# Nanobody variants against a HigA antidote protein

The target is a bacterial addiction module antidote protein of the HigA family.

Target sequence: MKAKKLSPVHPGEVLLEEFLLPLGLSQNRLALDIGVPARRINEIVHEKRAVTADTALRLARYFNMSAQFWSGLQMDYDLDMAEDRLASRLDREVRPRAA

Starting nanobody sequence: QGQLVESGGGLVQPGGSLRLSCADAGDLFRRSNMAWYRQAPGKERELVARIFTEGGTLYADFVKGRFTISRDNAKSTLYLQMNSLKPEDTAMYYCARNIPGSFGNAYWGQGTRVTVSA

In silico complex, binder last:
């Protein structure tokens, strides 16, 4: 019996819920401090924009975390979303290489 | 779902130290980002420190290197070492647990009181 599947976690949810809100830090202040347009931060928080390597490096330096922290969250999200979208197609369209 | 139980609070003189502990009876500790918050009388609850499942840490500005958050996954226990305590650190200290992907599921302990006075 499979364990209950957790919902995919967008890096924007993590940024908002684990960083911005607990620190009382606004999206505009973050954008200013890391040198990006405020719209980029807003779109990430609303899960409309991916965290790119550029953004990951800026967030990592600002929050004293690894860039891999942010890029890993984005990679996991992208794979989870794609797997849900492609599930039956992968079984039908891809033959495992024989061992 | 486990209960979070804080301990280690007490009365201490300025400049003193305390170590807070938070025991988590549930199975979710290893998968959770953990945090300490505090609330002084008449003030809003505020973040003190957060530790992520991969070991990264985040501190509020007022900590200024005086406190250290840590976790022991084998014992399902969160710690806050507080040094150089000041009267303004007087507050109720709460342990909190968040699981990524579980919207609205911040879970809180009952708190442990820290009083810093001469």
């Amino acid at each position: 019996m499979k364990a209950k599947k957790l919902s995919p976690v967008h890096p924007g949810e993590v940024l908002l819920e684990e960083f911005l809100l607990p620190l009382g830090l606004s999206q505009n202040r973050l954008a200013l401090d890391i040198g990006v347009p405020a719209r980029r931060i807003n779109e990430i928080v609303h899960e409309k924009r991916a965290v790119t390597a550029d953004t990951a490096l800026r967030l990592a330096r600002y929050f004293n975390m690894s860039a891999q922290f942010w890029s890993g969250l984005q990679m996991d999200y992208d794979l989870d979303m794609a797997e849900d979208r492609l599930a039956s197609r992968l079984d039908r369209e891809v033959r495992p290489r024989a061992a | 779902q486990g209960q979070l139980v804080e301990s280690g609070g007490g009365l201490v003189q300025p400049g003193g130290s305390l170590r807070l502990s938070c025991a988590d009876a549930g199975d979710l500790f290893r998968r959770s980002n953990m945090a300490w918050y505090r609330q002084a009388p008449g003030k809003e609850r505020e973040l003190v420190a957060r530790i992520f499942t991969e070991g990264g840490t985040l501190y509020a500005d007022f900590v200024k290197g005086r406190f250290t958050i840590s976790r022991d996954n084998a014992k399902s226990t969160l710690y806050l070492q507080m040094n150089s305590l000041k009267p303004e650190d007087t507050a109720m200290y709460y342990c909190a647990r968040n699981i990524p992907g579980s919207f609205g599921n911040a879970y809180w302990g009952q708190g442990t009181r820290v009083t810093v006075s001469a």

All structures and binding effects described here are computed predictions, not experimental findings.

## 1. Leu58 and Gly101

What happens to binding when the nanobody's leucine 58 goes to valine and its glycine 101 to arginine, numbering sequentially along the chain?

It is predicted to go down relative to the template, meaning the best design so far, here the starting nanobody. The mutations shorten a hydrophobic side chain in the CDR2 loop and add a long, positive one to CDR3. Neither design is placed reliably on the target, so contacts cannot explain the difference.

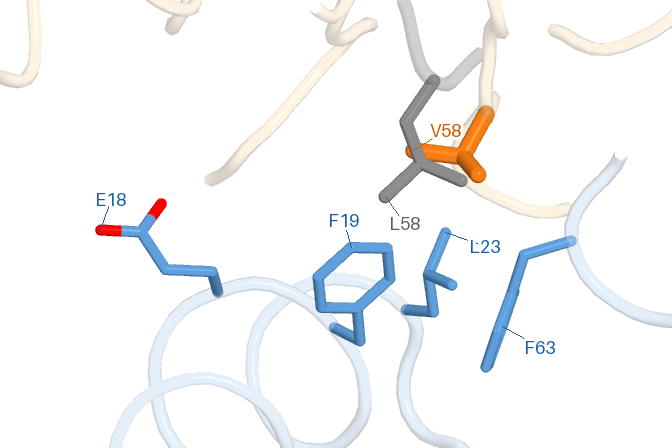
Leucine 58 to valine, with the old side chain in grey, the new one in orange and target Glu18, Phe19, Leu23 and Phe63 in blue. Here and below, any dashes link polar atoms that lie close in one sampled model; the description keeps to bonds found in a majority of the models.

## 2. Phe52 and Asn98

How is the thermodynamic favourability of binding affected by phenylalanine 52 to methionine with asparagine 98 to aspartate?

It is expected to fall. CDR2 loses an aromatic ring and CDR3 gains a negative charge. The binding geometry is uncertain, and either mutation could be responsible.

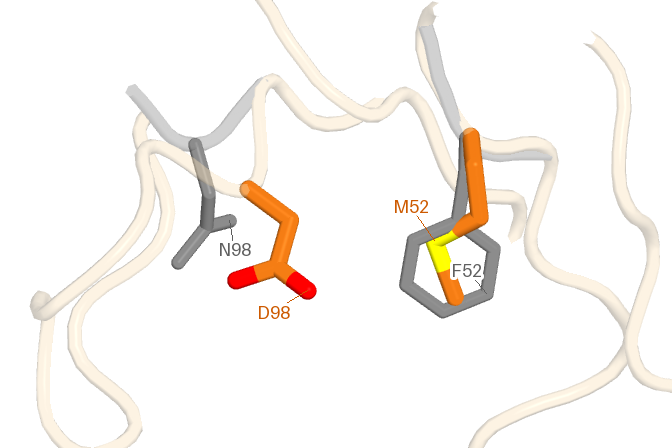
Phenylalanine 52 to methionine and asparagine 98 to aspartate, with the template overlaid on the variant's pose and no target residue near enough to draw.

## 3. Leu58

Is the leucine 58 to tyrosine variant worth pursuing for binding?

No, it is predicted to bind worse. A larger, aromatic side chain with a hydroxyl may suit this CDR2 position less well than leucine, though there are no dependable contacts to support that idea.

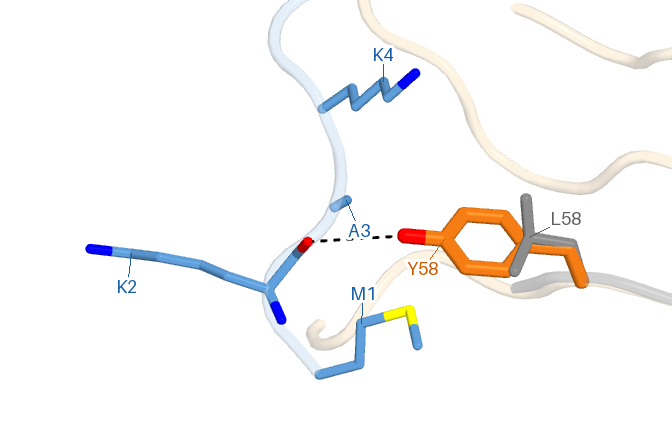
Leucine 58 to tyrosine near target Met1, Lys2, Ala3 and Lys4, with the template overlaid on the variant's pose.

## 4. Arg31 and Arg50

What happens to binding with arginine 31 to tyrosine and arginine 50 to lysine?

Predicted binding weakens. CDR1 gives up a positive charge, while CDR2 keeps its charge on a group with fewer hydrogen-bond donors. How the nanobody sits is unclear, and the effects cannot be separated.

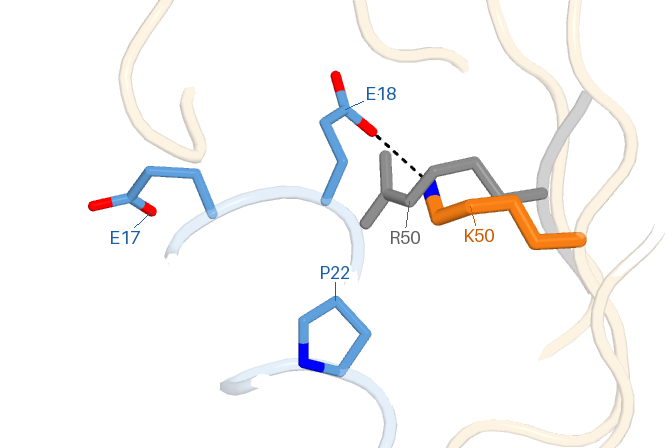
Arginine 50 to lysine beside target Glu17, Glu18 and Pro22.

## 5. Asn33 and Phe103

How do asparagine 33 to glutamine and phenylalanine 103 to valine affect the favourability of binding?

It drops in the prediction. The CDR1 amide extends by one carbon, and a CDR3 ring gives way to a small branched side chain. The modelled complex is too uncertain to show why this hurts.

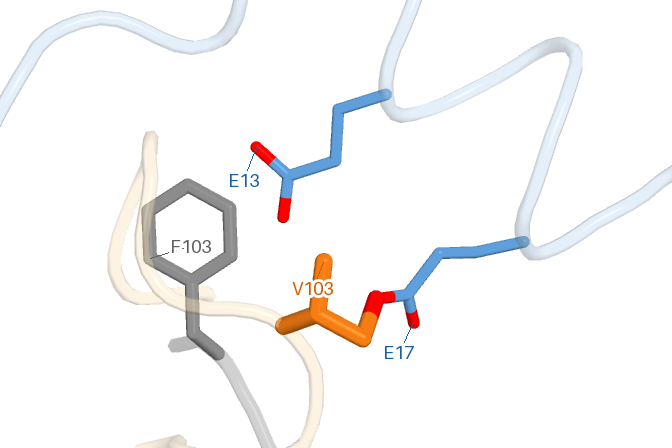
Phenylalanine 103 to valine with target Glu13 and Glu17.

## 6. Asn33

Is asparagine 33 to histidine worth pursuing?

No, weaker binding is expected. A bulkier ring replaces the small CDR1 amide. Position 33 may prefer a compact polar residue, which also fits variant 5, but no reliable structure confirms this.

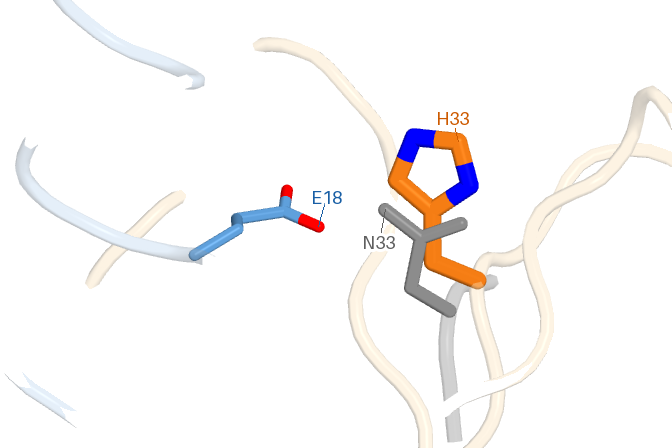
Asparagine 33 to histidine beside target Glu18.

## 7. Glu54 and Pro100

What happens to binding with glutamate 54 to tyrosine and proline 100 to leucine?

It is computed to go down. CDR2 trades an acid for an aromatic ring, and CDR3 loses the backbone restraint of proline. With the interface unresolved, the cause remains open.

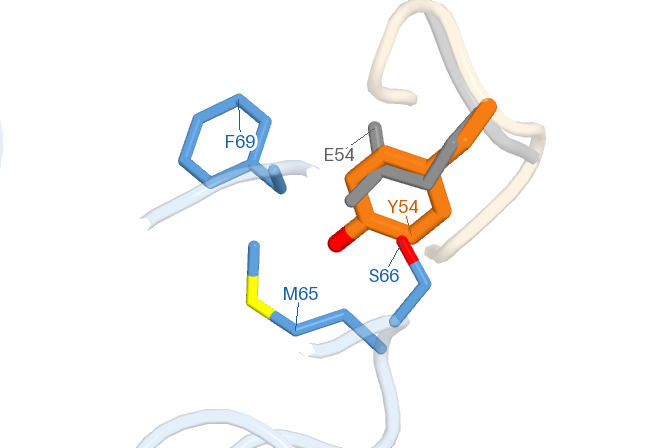
Glutamate 54 to tyrosine near target Met65, Ser66 and Phe69, with the template overlaid on the variant's pose.

## 8. Glu54 and Ile99

How is the favourability of binding affected by glutamate 54 to asparagine and isoleucine 99 to glutamine?

It is predicted to stay about the same. Neutral amides replace an acid in CDR2 and a hydrophobic residue in CDR3, without giving the nanobody a well-defined position. Neither mutation is kept.

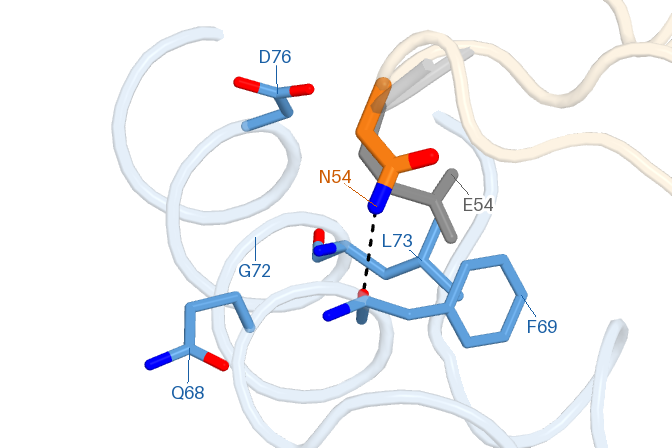
Glutamate 54 to asparagine near target Gln68, Phe69, Gly72, Leu73 and Asp76, with the template overlaid on the variant's pose.

## 9. Phe52 and Thr57

Is it worth pursuing phenylalanine 52 to tryptophan together with threonine 57 to tryptophan?

No, modelled binding is worse. Two large rings might crowd CDR2, although there are no trustworthy contacts to check. The starting nanobody remains the template.

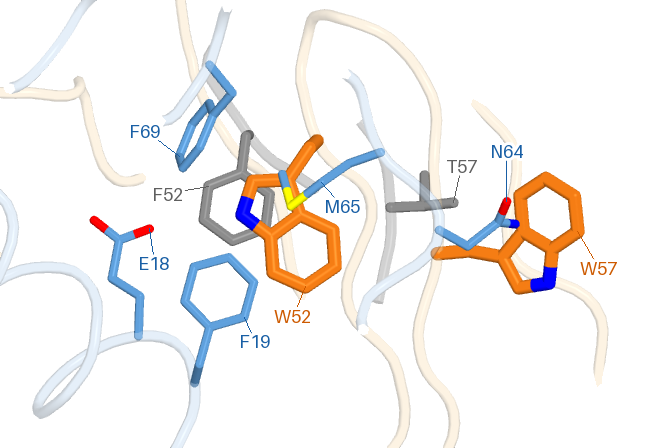
Phenylalanine 52 to tryptophan and threonine 57 to tryptophan with target Glu18, Phe19, Asn64, Met65 and Phe69.

## 10. Asn98

What happens to binding in the asparagine 98 to arginine variant?

Predicted binding rises sharply, and the nanobody now takes up a well-defined position. In CDR3, Arg98 forms salt bridges with target Glu13 and Glu18 and packs against Glu17 and Glu18.

These glutamates make an acidic patch along a target helix. Asparagine is short and neutral, whereas arginine carries a broad, positive guanidinium group on a long stem. That combination of reach and charge probably lets it span the patch and anchor the loop. This variant becomes the template.

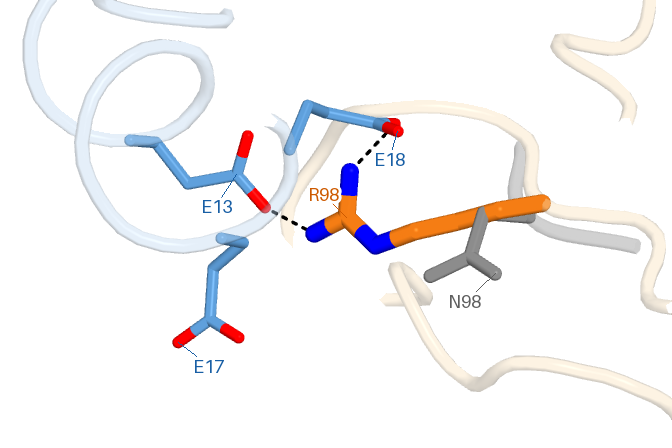
Asparagine 98 to arginine with target Glu13, Glu17 and Glu18.

## 11. Arg98

How is the thermodynamic favourability of binding affected by arginine 98 to tyrosine?

It is expected to decrease. Tyr98 still rests against target Glu17 and Glu18 and makes a hydrogen bond to Glu13, but the salt bridges are gone. Since the packing partners are unchanged, the loss suggests that positive charge matters here in addition to bulk.

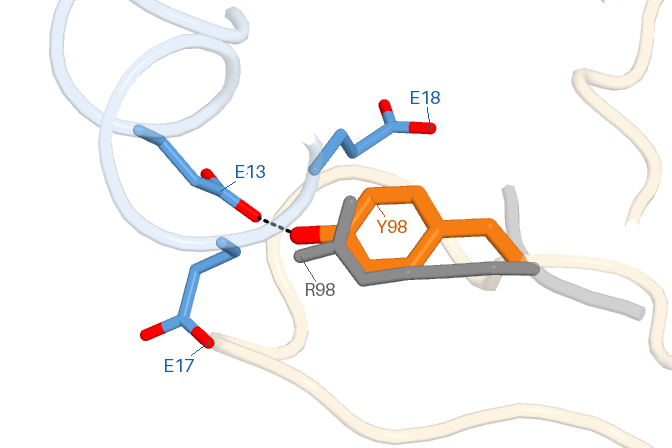
Arginine 98 to tyrosine with target Glu13, Glu17 and Glu18.

## 12. Leu58 and Arg98

Is the variant with leucine 58 to isoleucine and arginine 98 to lysine worth pursuing?

No, it is predicted to bind far worse. In the template, Leu58 lies against target Phe19 and Leu23 while Arg98 bridges the glutamates; the variant has no dependable placement. Lysine keeps the charge, but its compact amino group may be unable to span the patch as arginine does. The accompanying mutation at 58 keeps that explanation tentative.

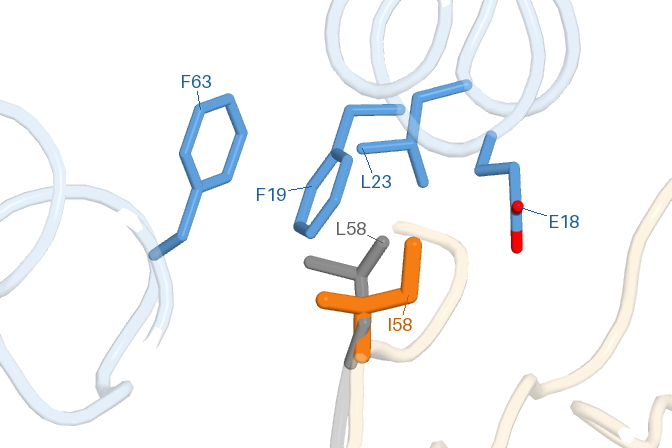
Leucine 58 to isoleucine with target Glu18, Phe19, Leu23 and Phe63.

## 13. Asn33 and Phe52

What happens to binding with asparagine 33 to glutamate and phenylalanine 52 to leucine?

Computed binding falls steeply, and the complex becomes ill-defined. The template's Asn33 hydrogen-bonds to target Glu18, and its Phe52 nestles among target Glu18, Phe19, Met65 and Phe69. A glutamate at 33 could repel Glu18, and leucine may fill the largely hydrophobic site less fully than a ring. Either or both could contribute.

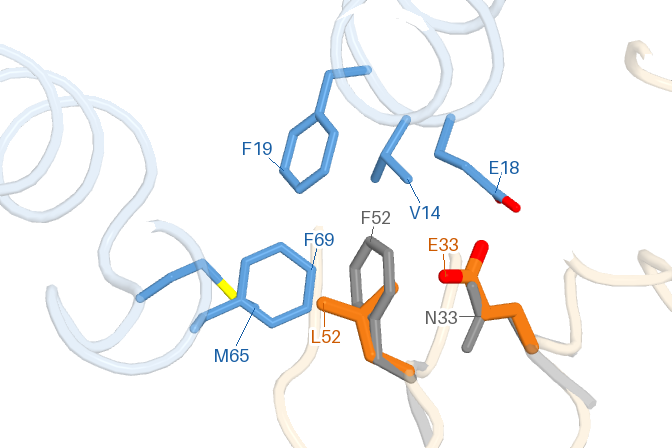
Asparagine 33 to glutamate and phenylalanine 52 to leucine, overlaid on the template's pose, with target Val14, Glu18, Phe19, Met65 and Phe69.

## 14. Phe52 and Tyr59

How do phenylalanine 52 to leucine and tyrosine 59 to valine affect the favourability of binding?

It is predicted to drop a long way, leaving no clear binding geometry. The template's Tyr59 only grazes target Leu23, whereas its Phe52 sits well within the interface. Both variants containing Leu52 fare badly, which points to a need for the ring, though neither tests that mutation alone.

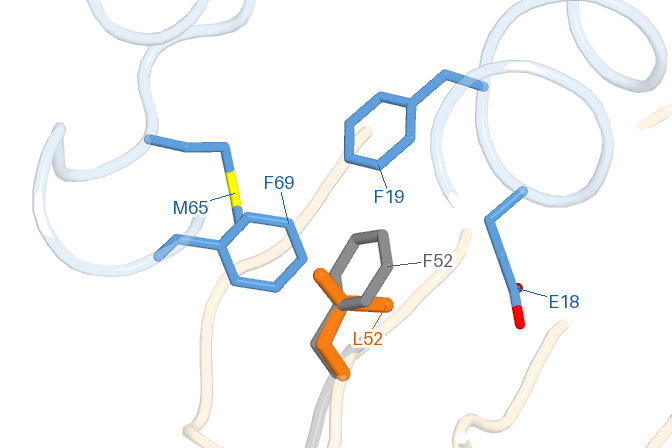
Phenylalanine 52 to leucine, overlaid on the template's pose, with target Glu18, Phe19, Met65 and Phe69.

## 15. Tyr59 and Arg98

Is tyrosine 59 to valine worth pursuing alongside arginine 98 to tyrosine?

No, much weaker binding is expected. Tyr98 alone gives up the salt bridges to target Glu13 and Glu18 but preserves a defined complex, and adding Val59 takes that away too. The slight contact between Tyr59 and target Leu23 does not explain this. Tyr59 might instead support the shape of CDR2, which could also bear on variant 14.

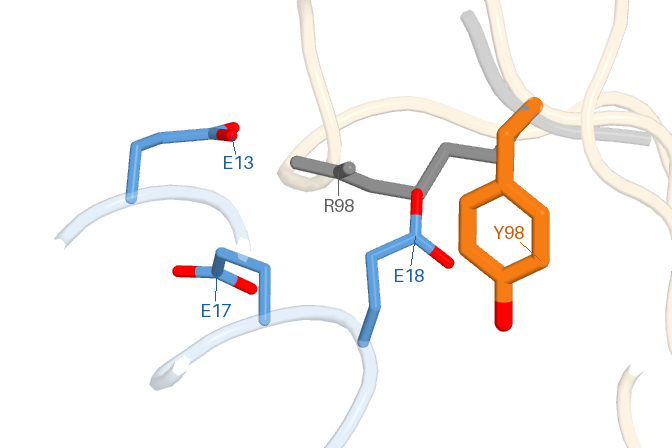
Arginine 98 to tyrosine, overlaid on the template's pose, with target Glu13, Glu17 and Glu18.

## 16. Arg50 and Phe103

What happens to binding with arginine 50 to glutamine and phenylalanine 103 to tryptophan?

Modelled binding weakens greatly, and the nanobody's position becomes uncertain. The template's Arg50 holds target Glu18 through a salt bridge and a hydrogen bond to its backbone, while Phe103 leans on target Leu6. Neutral glutamine cannot keep the salt bridge, a plausible cause, but the larger ring at 103 may also play a part.

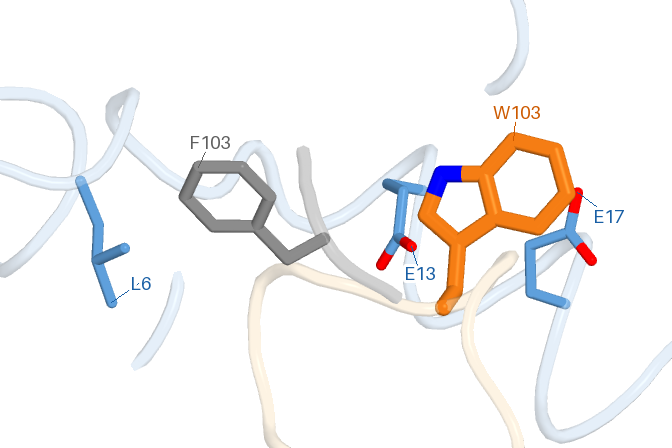
Phenylalanine 103 to tryptophan, overlaid on the template's pose, with target Leu6, Glu13 and Glu17.

## 17. Leu58 and Phe103

How is the favourability of binding affected by leucine 58 to isoleucine and phenylalanine 103 to arginine?

It is predicted to go up. Ile58 keeps leucine's packing partners, target Phe19 and Leu23. Position 103 leaves target Leu6, and the new arginine forms a salt bridge with target Glu47 and lies against Glu13. The backbones of nanobody Arg103 and Ser102 also gain hydrogen bonds to target Glu13.

Another positive side chain seems to suit this acidic surface. The new contacts suggest Arg103 as the main contributor, although no variant isolates it. Both mutations join Arg98 in the template.

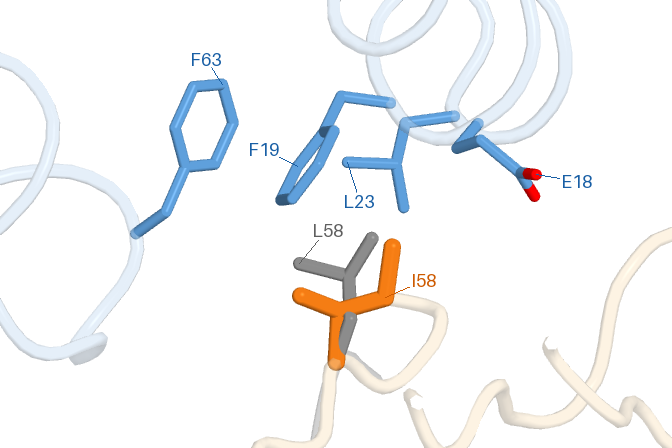
Leucine 58 to isoleucine beside target Glu18, Phe19, Leu23 and Phe63.

## 18. Ile99

Is the isoleucine 99 to tryptophan variant worth pursuing for binding?

No, its predicted binding is worse. Ile99 in CDR3 only brushes target Leu6, and Trp99 makes similarly faint contact with target Glu18. These contacts say little about the loss; perhaps the large ring disturbs the loop next to Arg98. The template keeps Ile99.

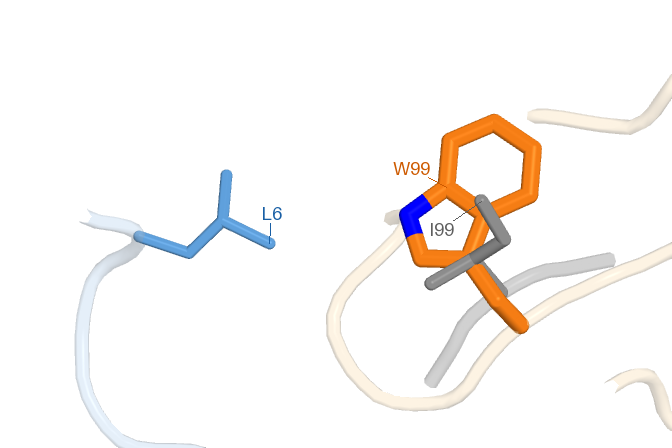
Isoleucine 99 to tryptophan with target Leu6.

## 19. Glu54 and Gly56

What happens to binding with glutamate 54 to asparagine and glycine 56 to glutamate?

It is expected to improve. Gly56 hardly reaches target Met65, whereas Glu56 packs against Met65 and Ser66 and hydrogen-bonds to both the side chain and backbone of Ser66. Position 54 goes from packing against target Phe69 to skimming it, and nanobody Ile58 trades target Leu23 for Met65.

In effect, the negative charge moves along CDR2 to a place where a target loop offers hydrogen-bond donors. That may outweigh the lost packing, though the gain belongs to the pair of mutations. Both are carried forward.

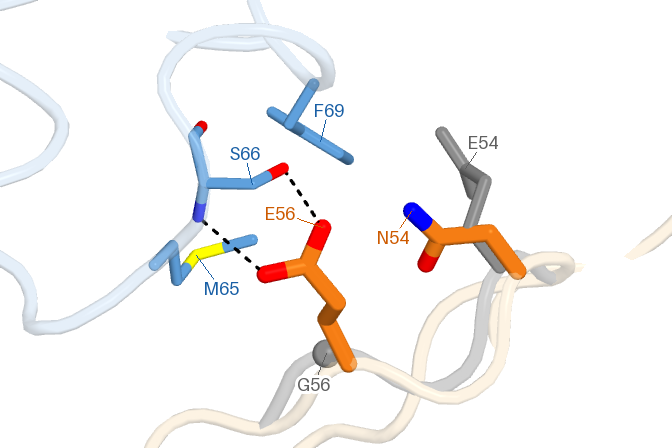
Glutamate 54 to asparagine and glycine 56 to glutamate with target Met65, Ser66 and Phe69.

## What this target wants from a binder

Variant 19 is the best design overall, with far better predicted binding than the starting nanobody. It differs from the start by Asn54, Glu56, Ile58, Arg98 and Arg103.

Final sequence: QGQLVESGGGLVQPGGSLRLSCADAGDLFRRSNMAWYRQAPGKERELVARIFTNGETIYADFVKGRFTISRDNAKSTLYLQMNSLKPEDTAMYYCARRIPGSRGNAYWGQGTRVTVSA

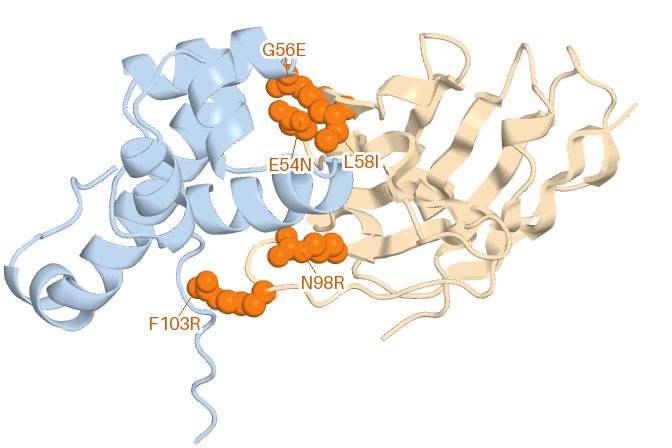
The whole final complex, with the target in pale blue, the nanobody in pale orange and the side chains that differ from the start as orange spheres.

Above all, the predictions favour arginines and hydrogen-bond donors facing the target's glutamates. Arg98, bridging target Glu13 and Glu18, has the clearest support. Nanobody Arg50 and the small amide of Asn33 also engage Glu18, while Arg103 reaches target Glu47. The CDR3 backbone takes part as well, with Gly101, Ser102 and Arg103 hydrogen-bonding to target Glu13, and Gly104 to target Glu17.

Beside the acidic patch, the predictions favour hydrophobic side chains of moderate size. Nanobody Phe52 sets its ring against target Phe19, Met65 and Phe69, Ile58 meets Phe19 and Met65, and framework Leu47 covers target Pro22 and Leu23. At position 56, a hydrogen-bond acceptor long enough to reach target Ser66 appears useful.

The predictions argue against tyrosine or asparagine at 98, histidine at 33, tyrosine at 58 and tryptophan at 99. With less certainty, because the mutations come in pairs, they also discourage acids at 33 or 98, lysine in place of Arg98, and replacing Arg50, Phe52 or Tyr59.